# Substitutions in a minibinder against a COQ10 START domain

The target was the coenzyme Q-binding protein COQ10 START domain-containing protein from Bilateria.

Target sequence: MKLAQRAALGYMGGATRTLMRYSMNQMFDVVSEVEHYHKFVPYCKKSQVTSRRPGFLKADLVVGFPPVVESYTSSVTLARPHLVRAVCTEGKLFNHLLTIWKFSPGIHGQPDTCTLDFSVSFEFRSMIHSQMAHVFFSDAVRKNVNSFLVEAQRRYGKESILARRPQIVETS

Starting binder sequence: SEEEEDQKALFILFFMAYFPQDPKEKVSKEEAEKILRKGLKFFSPSFLLESLESAGQKPYVEVLKELIKEQ

Predicted structure:
């Protein structure tokens, strides 16, 4: 009882939904090519894929900057063009980190669009005052998702519309 | 300690939300003040200053020093 209640209090989760004016395969490529994250993901200093098999990869990631830096190994499941799921069960600052990217059709009749659903959940290693963290959380999630939109623009050309910012659809 | 780890986790969220990784990205003084005042609600001035200096965020360091003097 107390462990489950404590875990719930330490849990941070959120989700966004964004309409992209890029195809499902284009956005899947941006998200699944983890080896390039250090070039465009905020505060990602290292992103090295260490093993790769069909539908799966492992990568070593370093995020943050001194004095706060976190290193971890991410296990990534891939189902082109619909899913990228990354999980890490250990870090210095957290017990659990799960990110899920889902891609589905965007605007009916426009195959060069897609709907991007992003969700993240993590549990801090220690209890944290979750209300203080919520002030920053939605903006951090939006900034993270936006970095992938900016990278898509760099790779595939200027789309005429970044018409909507990522919408927060769930926080916990 | 747990409090130190909590502060680091909270700072990670704050930093990811508002600060550019690229030091060349320009932010107006007004935007920097807004961000730093938000940070001062949750972190000590010395912690923020040390962290910004370590990350080479000079424009934010200068703005923070001005905000601290006004207090």
């Amino acid at each position: 009882m107390k462990l489950a209640q404590r875990a719930a209090l330490g849990y941070m989760g959120g989700a966004t939904r964004t309409l992209m004016r890029y195809s499902m395969n284009q956005m899947f490529d941006v998200v699944s090519e983890v080896e390039h994250y250090h070039k465009f993901v905020p505060y990602c200093k290292k992103s090295q894929v260490t093993s790769r098999r069909p539908g799966f990869l492992k990568a070593d990631l370093v995020v943050g900057f001194p004095p706060v830096v976190e290193s971890y190994t991410s296990s990534v499941t891939l189902a082109r063009p619909h899913l990228v799921r990354a999980v890490c069960t250990e870090g210095k600052l957290f017990n659990h980190l799960l990110t899920i990217w889902k891609f589905s059709p965007g605007i009916h009749g426009q195959p060069d669009t897609c709907t991007l659903d992003f969700s993240v959940s993590f549990e801090f290693r220690s209890m944290i005052h979750s209300q203080m963290a919520h002030v920053f959380f939605s903006d951090a999630v939006r900034k993270n998702v936006n970095s992938f939109l900016v990278e898509a623009q760099r790779r595939y050309g200027k789309e005429s519309i970044l018409a909507r910012r990522p919408q927060i659809v769930e926080t916990s | 300690s747990e409090e130190e780890e909590d502060q680091k986790a909270l700072f990670i969220l704050f930093f990811m939300a508002y600060f550019p990784q690229d030091p060349k990205e320009k932010v107006s003084k007004e935007e920097a003040e807004k961000i730093l005042r938000k940070g001062l609600k949750f972190f000590s001035p010395s912690f923020l200053l040390e962290s910004l200096e370590s990350a080479g965020q000079k424009p934010y360091v200068e703005v923070l020093k001005e905000l601290i003097k006004e207090q």

Every structure and effect on binding described here was computed, not measured.

## 1. L13A + P20T

Leu13, in the binder's first helix, packed against target Phe124, Ala133, Phe136 and Phe137; Pro20, in the following loop, grazed target Tyr43 and Lys143. In simulations, the variant was predicted to bind far less favorably than the starting design, which remained the incumbent. No reliable pose emerged. Alanine probably left the aromatic cluster underfilled, although threonine may also have contributed.

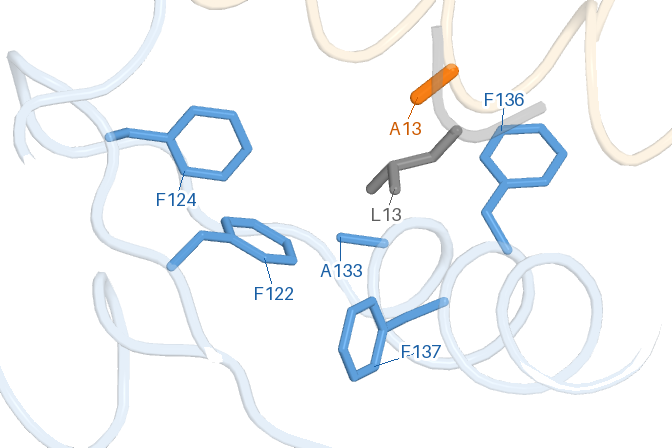
L13A beside target Phe122, Phe124, Ala133, Phe136 and Phe137, with the old side chain gray, the new one orange and target residues blue. These views use one predicted model apiece and draw its polar contacts as dashes; only those that persist from model to model count as bonds in the text.

## 2. F15Q + Q57Y

Binder Phe15 lay against target Tyr43 and Phe65, its backbone hydrogen-bonded to Tyr43; binder Gln57 had no steady contact. Versus the incumbent, the variant was predicted to be the stronger binder, and replaced it. Gln15 kept those contacts and added a hydrogen bond to the target's Pro66 backbone, while Tyr57 brushed Tyr43. Binder Met16 also reached target Phe65 and Ala140. Glutamine plausibly suited a loop offering both rings and backbone polar groups, but its effect was not isolated.

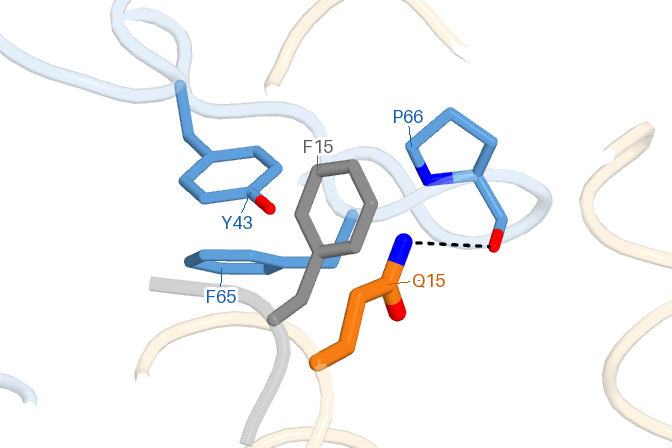
F15Q with target Tyr43, Phe65 and Pro66.

## 3. Y18F + F42W

Binder Tyr18 packed against target Phe136 and Asp139, hydrogen-bonding to the latter; Phe42, in the binder's second helix, touched target Met132 and Phe136. With these substitutions, the target was expected to find the binder a much looser partner. The pose was uncertain. Losing the hydroxyl beside Asp139, or crowding by tryptophan, could have been responsible.

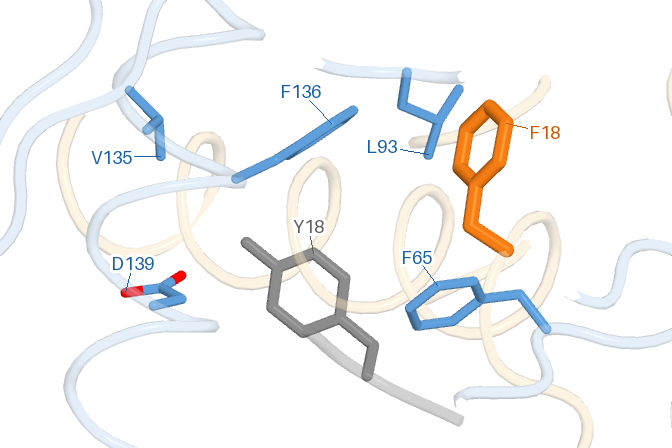
Y18F, overlaid on the incumbent's pose, near target Phe136 and Asp139.

## 4. Q15M + A17L

Binder Gln15 contacted target Tyr43, Phe65 and Pro66, while binder Ala17 sat against target Phe136, Asp139 and Ala140. The variant was predicted to bind less favorably than the incumbent and had no dependable pose. Methionine lacked glutamine's hydrogen-bonding amide, and leucine may have been too large to lie against the target helix.

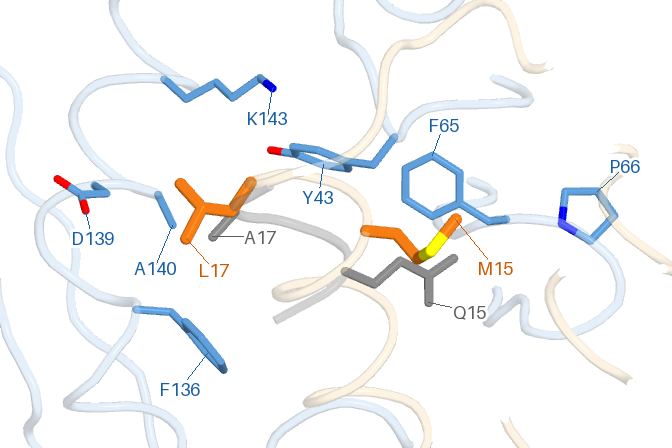
Q15M + A17L with target Tyr43, Phe65, Pro66, Phe136, Asp139 and Ala140.

## 5. Q15E + P20M

Binder Gln15 hydrogen-bonded to the target's Pro66 backbone, and the backbone of binder Pro20 to target Tyr43. Against the incumbent, the variant was expected to be much the weaker binder. Its placement was unresolved. Glutamate cannot ordinarily donate a hydrogen bond to a backbone carbonyl, and removing proline may have loosened the binder's loop.

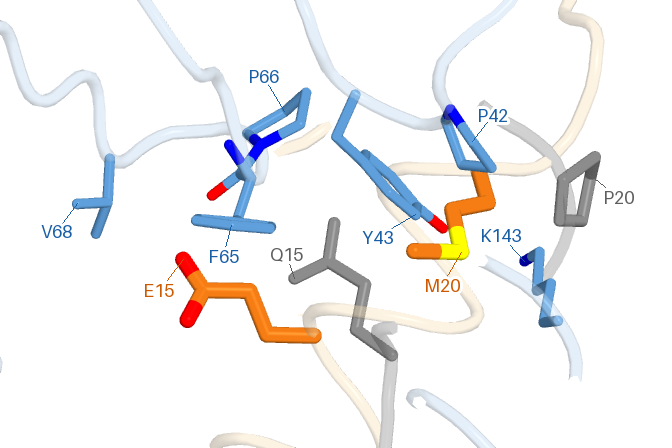
Q15E + P20M, overlaid on the incumbent's pose, near target Tyr43, Phe65 and Pro66.

## 6. Q15I + M16Y + F19N + Q21H

Binder Gln15, Met16, Phe19 and Gln21 all contacted target Tyr43; Met16 also touched Phe65, Ala140 and Lys143, and Gln21 touched Pro42. The substitutions were predicted to give the target a far looser partner. With no credible pose and four changes around one tyrosine, the cause could not be assigned.

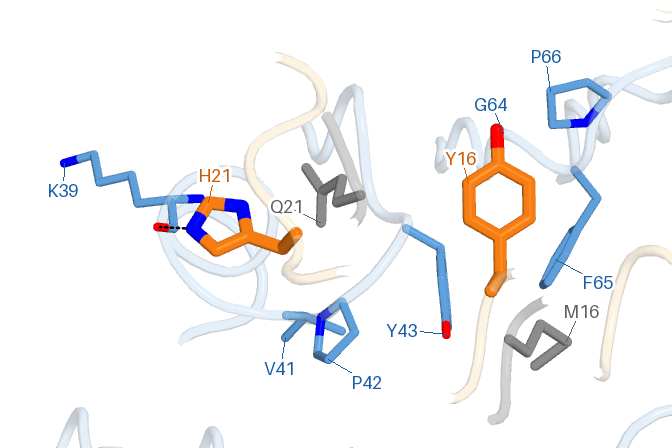
M16Y and Q21H near target Pro42, Tyr43 and Phe65.

## 7. M16L + A17R

Binder Met16 packed against target Tyr43, Phe65 and Ala140, and binder Ala17 against target Phe136, Asp139 and Ala140. In simulations, the variant was computed to bind far less favorably than the incumbent. No pose could be trusted. Arginine's bulk may have outweighed any attraction to Asp139, and branched leucine may have fitted less well than flexible methionine.

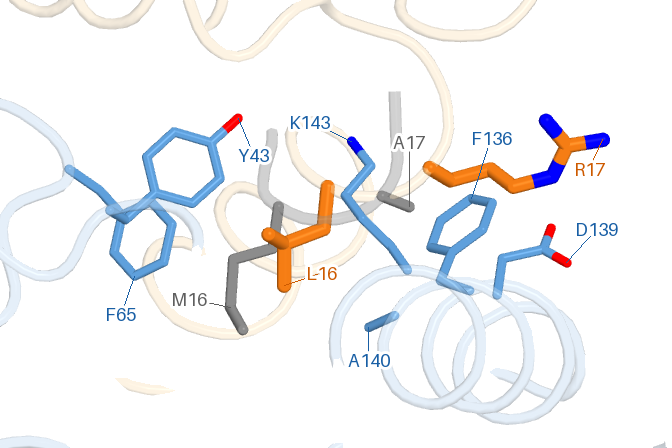
M16L + A17R with target Tyr43, Phe65, Phe136, Asp139 and Ala140.

## 8. F14W + F43D

Binder Phe14 and Phe43 both rested on target Phe136. Versus the incumbent, the variant was predicted to be a much weaker binder. It lacked a well-defined pose. A larger ring and a new charge probably disturbed the hydrophobic packing around Phe136.

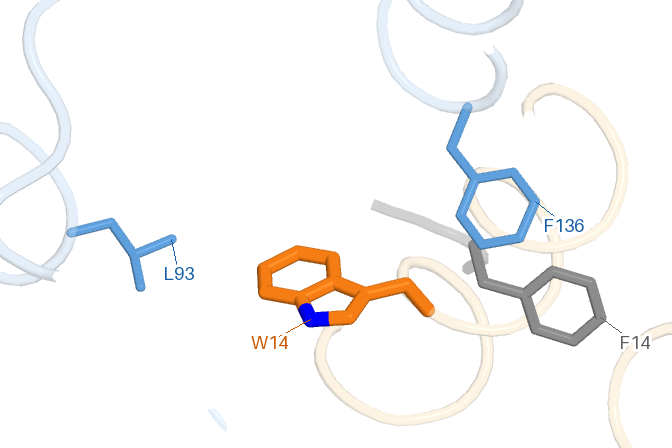
F14W, overlaid on the incumbent's pose, with target Leu93 and Phe136.

## 9. F14I + F19I

Binder Phe14 touched target Phe136, and the backbone of binder Phe19 hydrogen-bonded to target Tyr43 and Lys143. The target was expected to find this variant a looser partner. Ile14 still met Phe136, but the binder shifted and Ile19 packed against target Pro42 and Phe65 instead. New contacts near the binder's N-terminus apparently failed to offset losses that included binder Leu13's packing on Phe136 and binder Gln15's backbone bond to Tyr43.

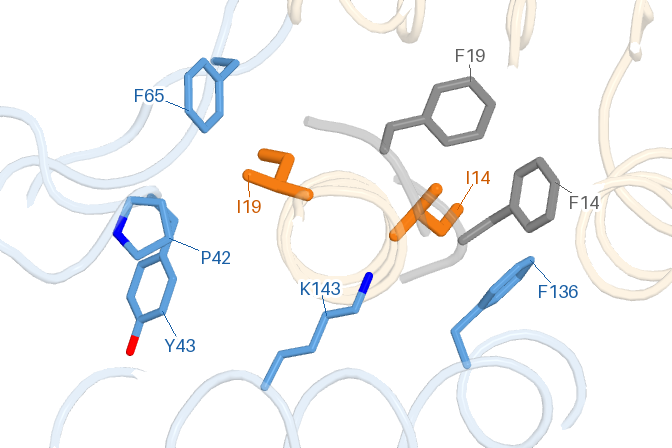
F14I + F19I with target Pro42, Tyr43, Phe65, Phe136 and Lys143.

## 10. F14E + A55R

Binder Phe14 packed against target Phe136; Ala55, in the binder's third helix, touched target Pro66. The variant was predicted to bind far less favorably than the incumbent. No convincing pose was found. Both substitutions put charges against nonpolar surfaces, where shedding water was likely costly.

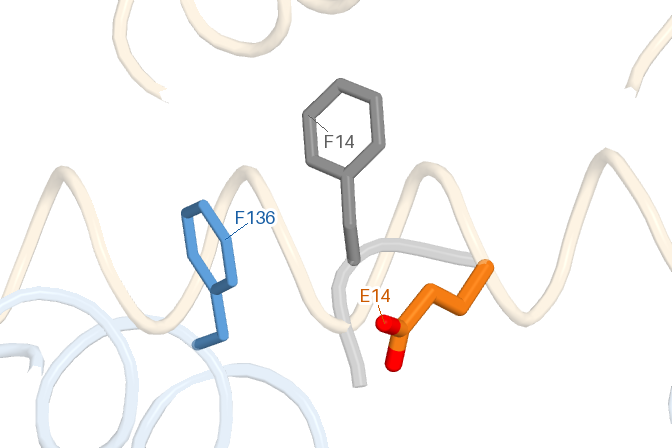
F14E, overlaid on the incumbent's pose, beside target Phe136.

## 11. L13I + A17D

Binder Leu13 occupied the target's aromatic cluster, and binder Ala17 adjoined target Asp139. Relative to the incumbent, the variant was expected to be a far weaker binder. Its pose remained undetermined. Aspartate may have been both too large and repelled by Asp139, while isoleucine may not have reproduced leucine's fit.

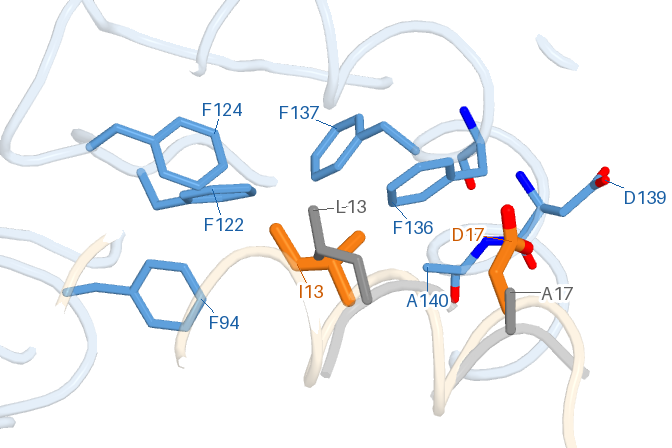
L13I + A17D with target Phe124, Phe136, Phe137, Asp139 and Ala140.

## 12. F19M + F42Y

Binder Phe19 made backbone hydrogen bonds to target Tyr43 and Lys143, and binder Phe42 packed against target Met132 and Phe136. The target was predicted to find this variant a tighter partner, and it became the incumbent. Met19 and Tyr42 kept the same contacts, which therefore did not explain the gain.

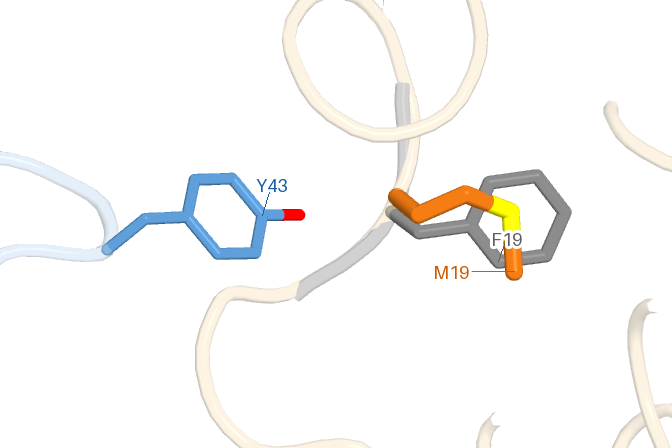
F19M beside target Tyr43.

## 13. E5D + I12L

In the binder's first helix, Glu5 grazed target Ser126 and Ile12 packed against target Phe65. In simulations, the variant was predicted to bind far less favorably than the incumbent. Asp5 now touched target Leu93, and Leu12 target Val68. Binder Gln15 lost its bond to target Pro66, Met16 lost target Phe65, and Ala9 lost target Ile128, suggesting that the helix sat less well in this sequence context.

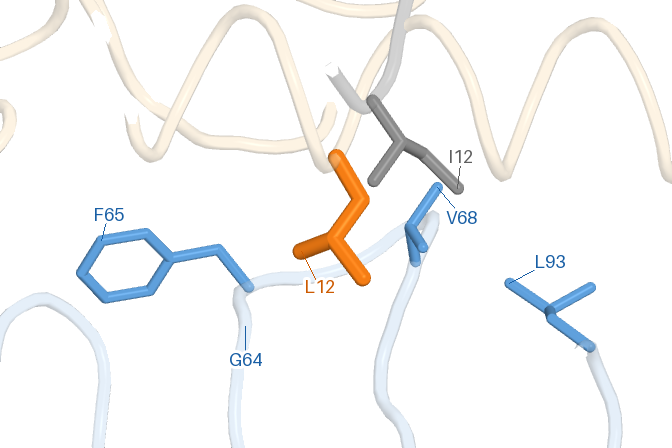
I12L with target Gly64, Phe65, Val68 and Leu93.

## 14. K26P + F43I

Binder Lys26 had no steady target contact, and binder Phe43 only skimmed target Phe136. Versus the incumbent, the variant was computed to be the weaker binder. Pro26 and Ile43 behaved like their predecessors, and binder Glu5 gained packing on target Ser126. The contacts offered no explanation for the decline.

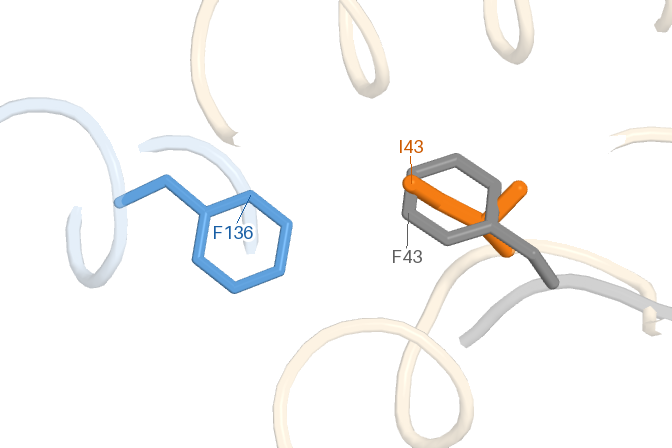
F43I beside target Phe136.

## 15. E5D + F11L + I12L + Q21K

Binder Glu5 grazed target Ser126, Phe11 had no steady contact, Ile12 touched target Phe65, and Gln21 packed against target Pro42 and Tyr43. These substitutions were expected to give the target a tighter partner, and the variant became the incumbent.

The pose shifted. Lys21 hydrogen-bonded to the backbones of target His38, Val41 and Cys44, and Leu11 packed against target Pro67 and Val68; Asp5 and Leu12 made only light contacts. Binder Lys38 gained a salt bridge to target Asp139, although binder Gln15 lost its backbone bond to Tyr43. Lysine's ammonium group plausibly suited a cluster of backbone carbonyls. Because E5D + I12L alone had fared badly, F11L, Q21K or both evidently made the difference.

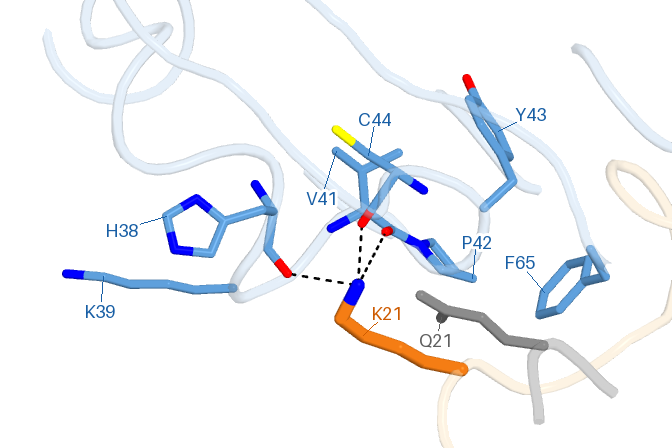
Q21K with target His38, Lys39, Val41, Pro42 and Cys44.

## 16. Q15L + M16Q + Y18F + K21Q

Binder Gln15 hydrogen-bonded to the target's Phe65 backbone, Met16 touched target Tyr43, Tyr18 bonded to target Asp139, and Lys21 engaged the target backbone around Val41. The variant was computed to bind far less favorably than the incumbent. No reliable pose emerged. Removing an amide, a hydroxyl and a charge together probably weakened several polar anchors.

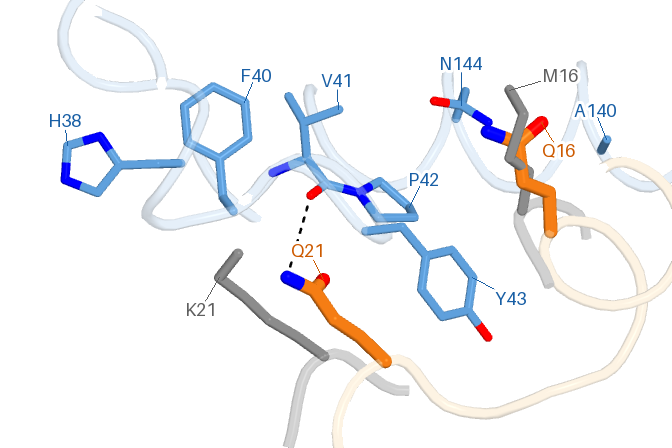
M16Q and K21Q near target His38, Val41, Pro42 and Tyr43.

## 17. K21D + K41N + S54T + A55L

Binder Lys21 bonded to the backbones of target His38, Val41 and Cys44. Binder Lys41 touched target Met132, Ser54 touched target Pro66, and Ala55 brushed Phe65 and Pro66. Against the incumbent, the variant was predicted to be a much weaker binder. Its placement was uncertain. A short, negative aspartate would poorly replace lysine among carbonyls, although the other substitutions could have contributed.

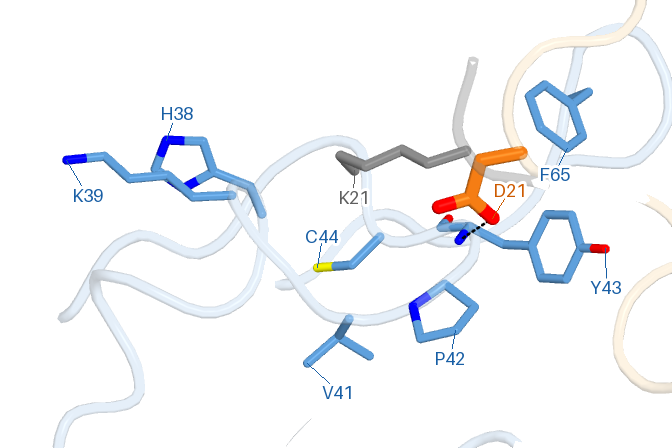
K21D with target His38, Val41, Pro42 and Cys44.

## 18. D6E + L11Y

Binder Asp6 hydrogen-bonded to target Ser126, and binder Leu11 packed against target Pro67 and Val68. The target was expected to find this variant a tighter partner, and it became the incumbent. Glu6 packed against target Ile128 and His129, hydrogen-bonding to His129 and the backbones of His129 and Ser130. Tyr11 retained leucine's contacts, while binder Leu12 gained packing on target Val63 and Leu93. Glutamate's extra reach and tyrosine's broad ring may both have helped.

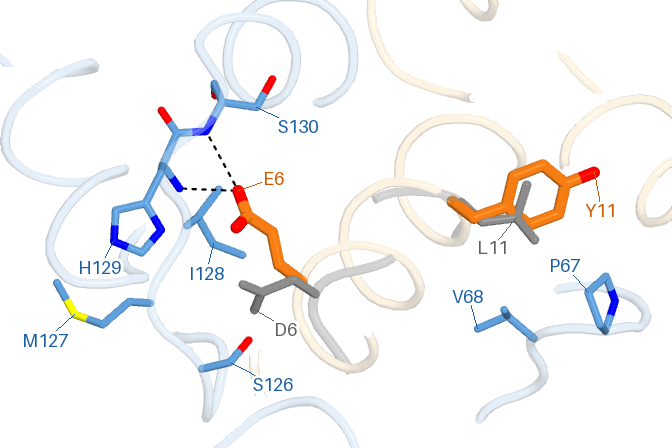
D6E + L11Y with target Pro67, Val68, Ser126, Ile128, His129 and Ser130.

## The final design

Variant 18 was the best overall. It carried E5D + D6E + F11Y + I12L + F15Q + F19M + Q21K + F42Y + Q57Y and was predicted to bind far more favorably than the starting design, with a confidently modelled interface.

Final sequence: SEEEDEQKALYLLFQMAYMPKDPKEKVSKEEAEKILRKGLKYFSPSFLLESLESAGYKPYVEVLKELIKEQ

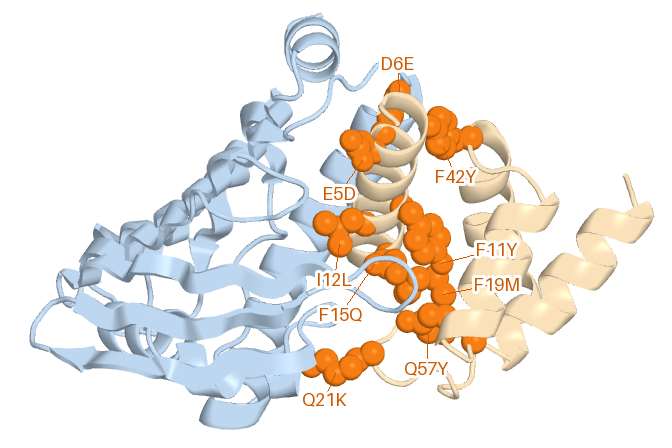
The final complex, with the target pale blue, the binder pale orange and side chains differing from the start shown as orange spheres.

## What the predictions favored

The predictions favored a hydrophobic face on the binder's first helix, though every substitution was tested in combination. Binder Leu13 met target Phe124, Ala133, Phe136 and Phe137, while binder Leu10, Phe14, Tyr18 and Phe43 surrounded Phe136. A small Ala17 fitted against target Asp139 and Ala140, and flexible Met16 reached target Tyr43 and Phe122. Binder Tyr11 and Leu12 covered target Pro67, Val68, Val63 and Leu93, and binder Tyr42 covered target Met132.

Around this core, the favored designs placed polar groups precisely: binder Glu6 at the backbone of target His129 and Ser130, Gln15 at the target's Phe65 loop, Tyr18 and Lys38 at target Asp139, and Lys21 at the backbones of target His38, Val41 and Cys44.

The predictions disfavored variants that enlarged binder Ala17, replaced Leu13, Phe14 or Met16, removed the polar groups of Gln15, Tyr18 or Lys21, or put charge against target Phe136. Even conservative substitutions depended on context, as E5D + I12L was favored only alongside F11L + Q21K.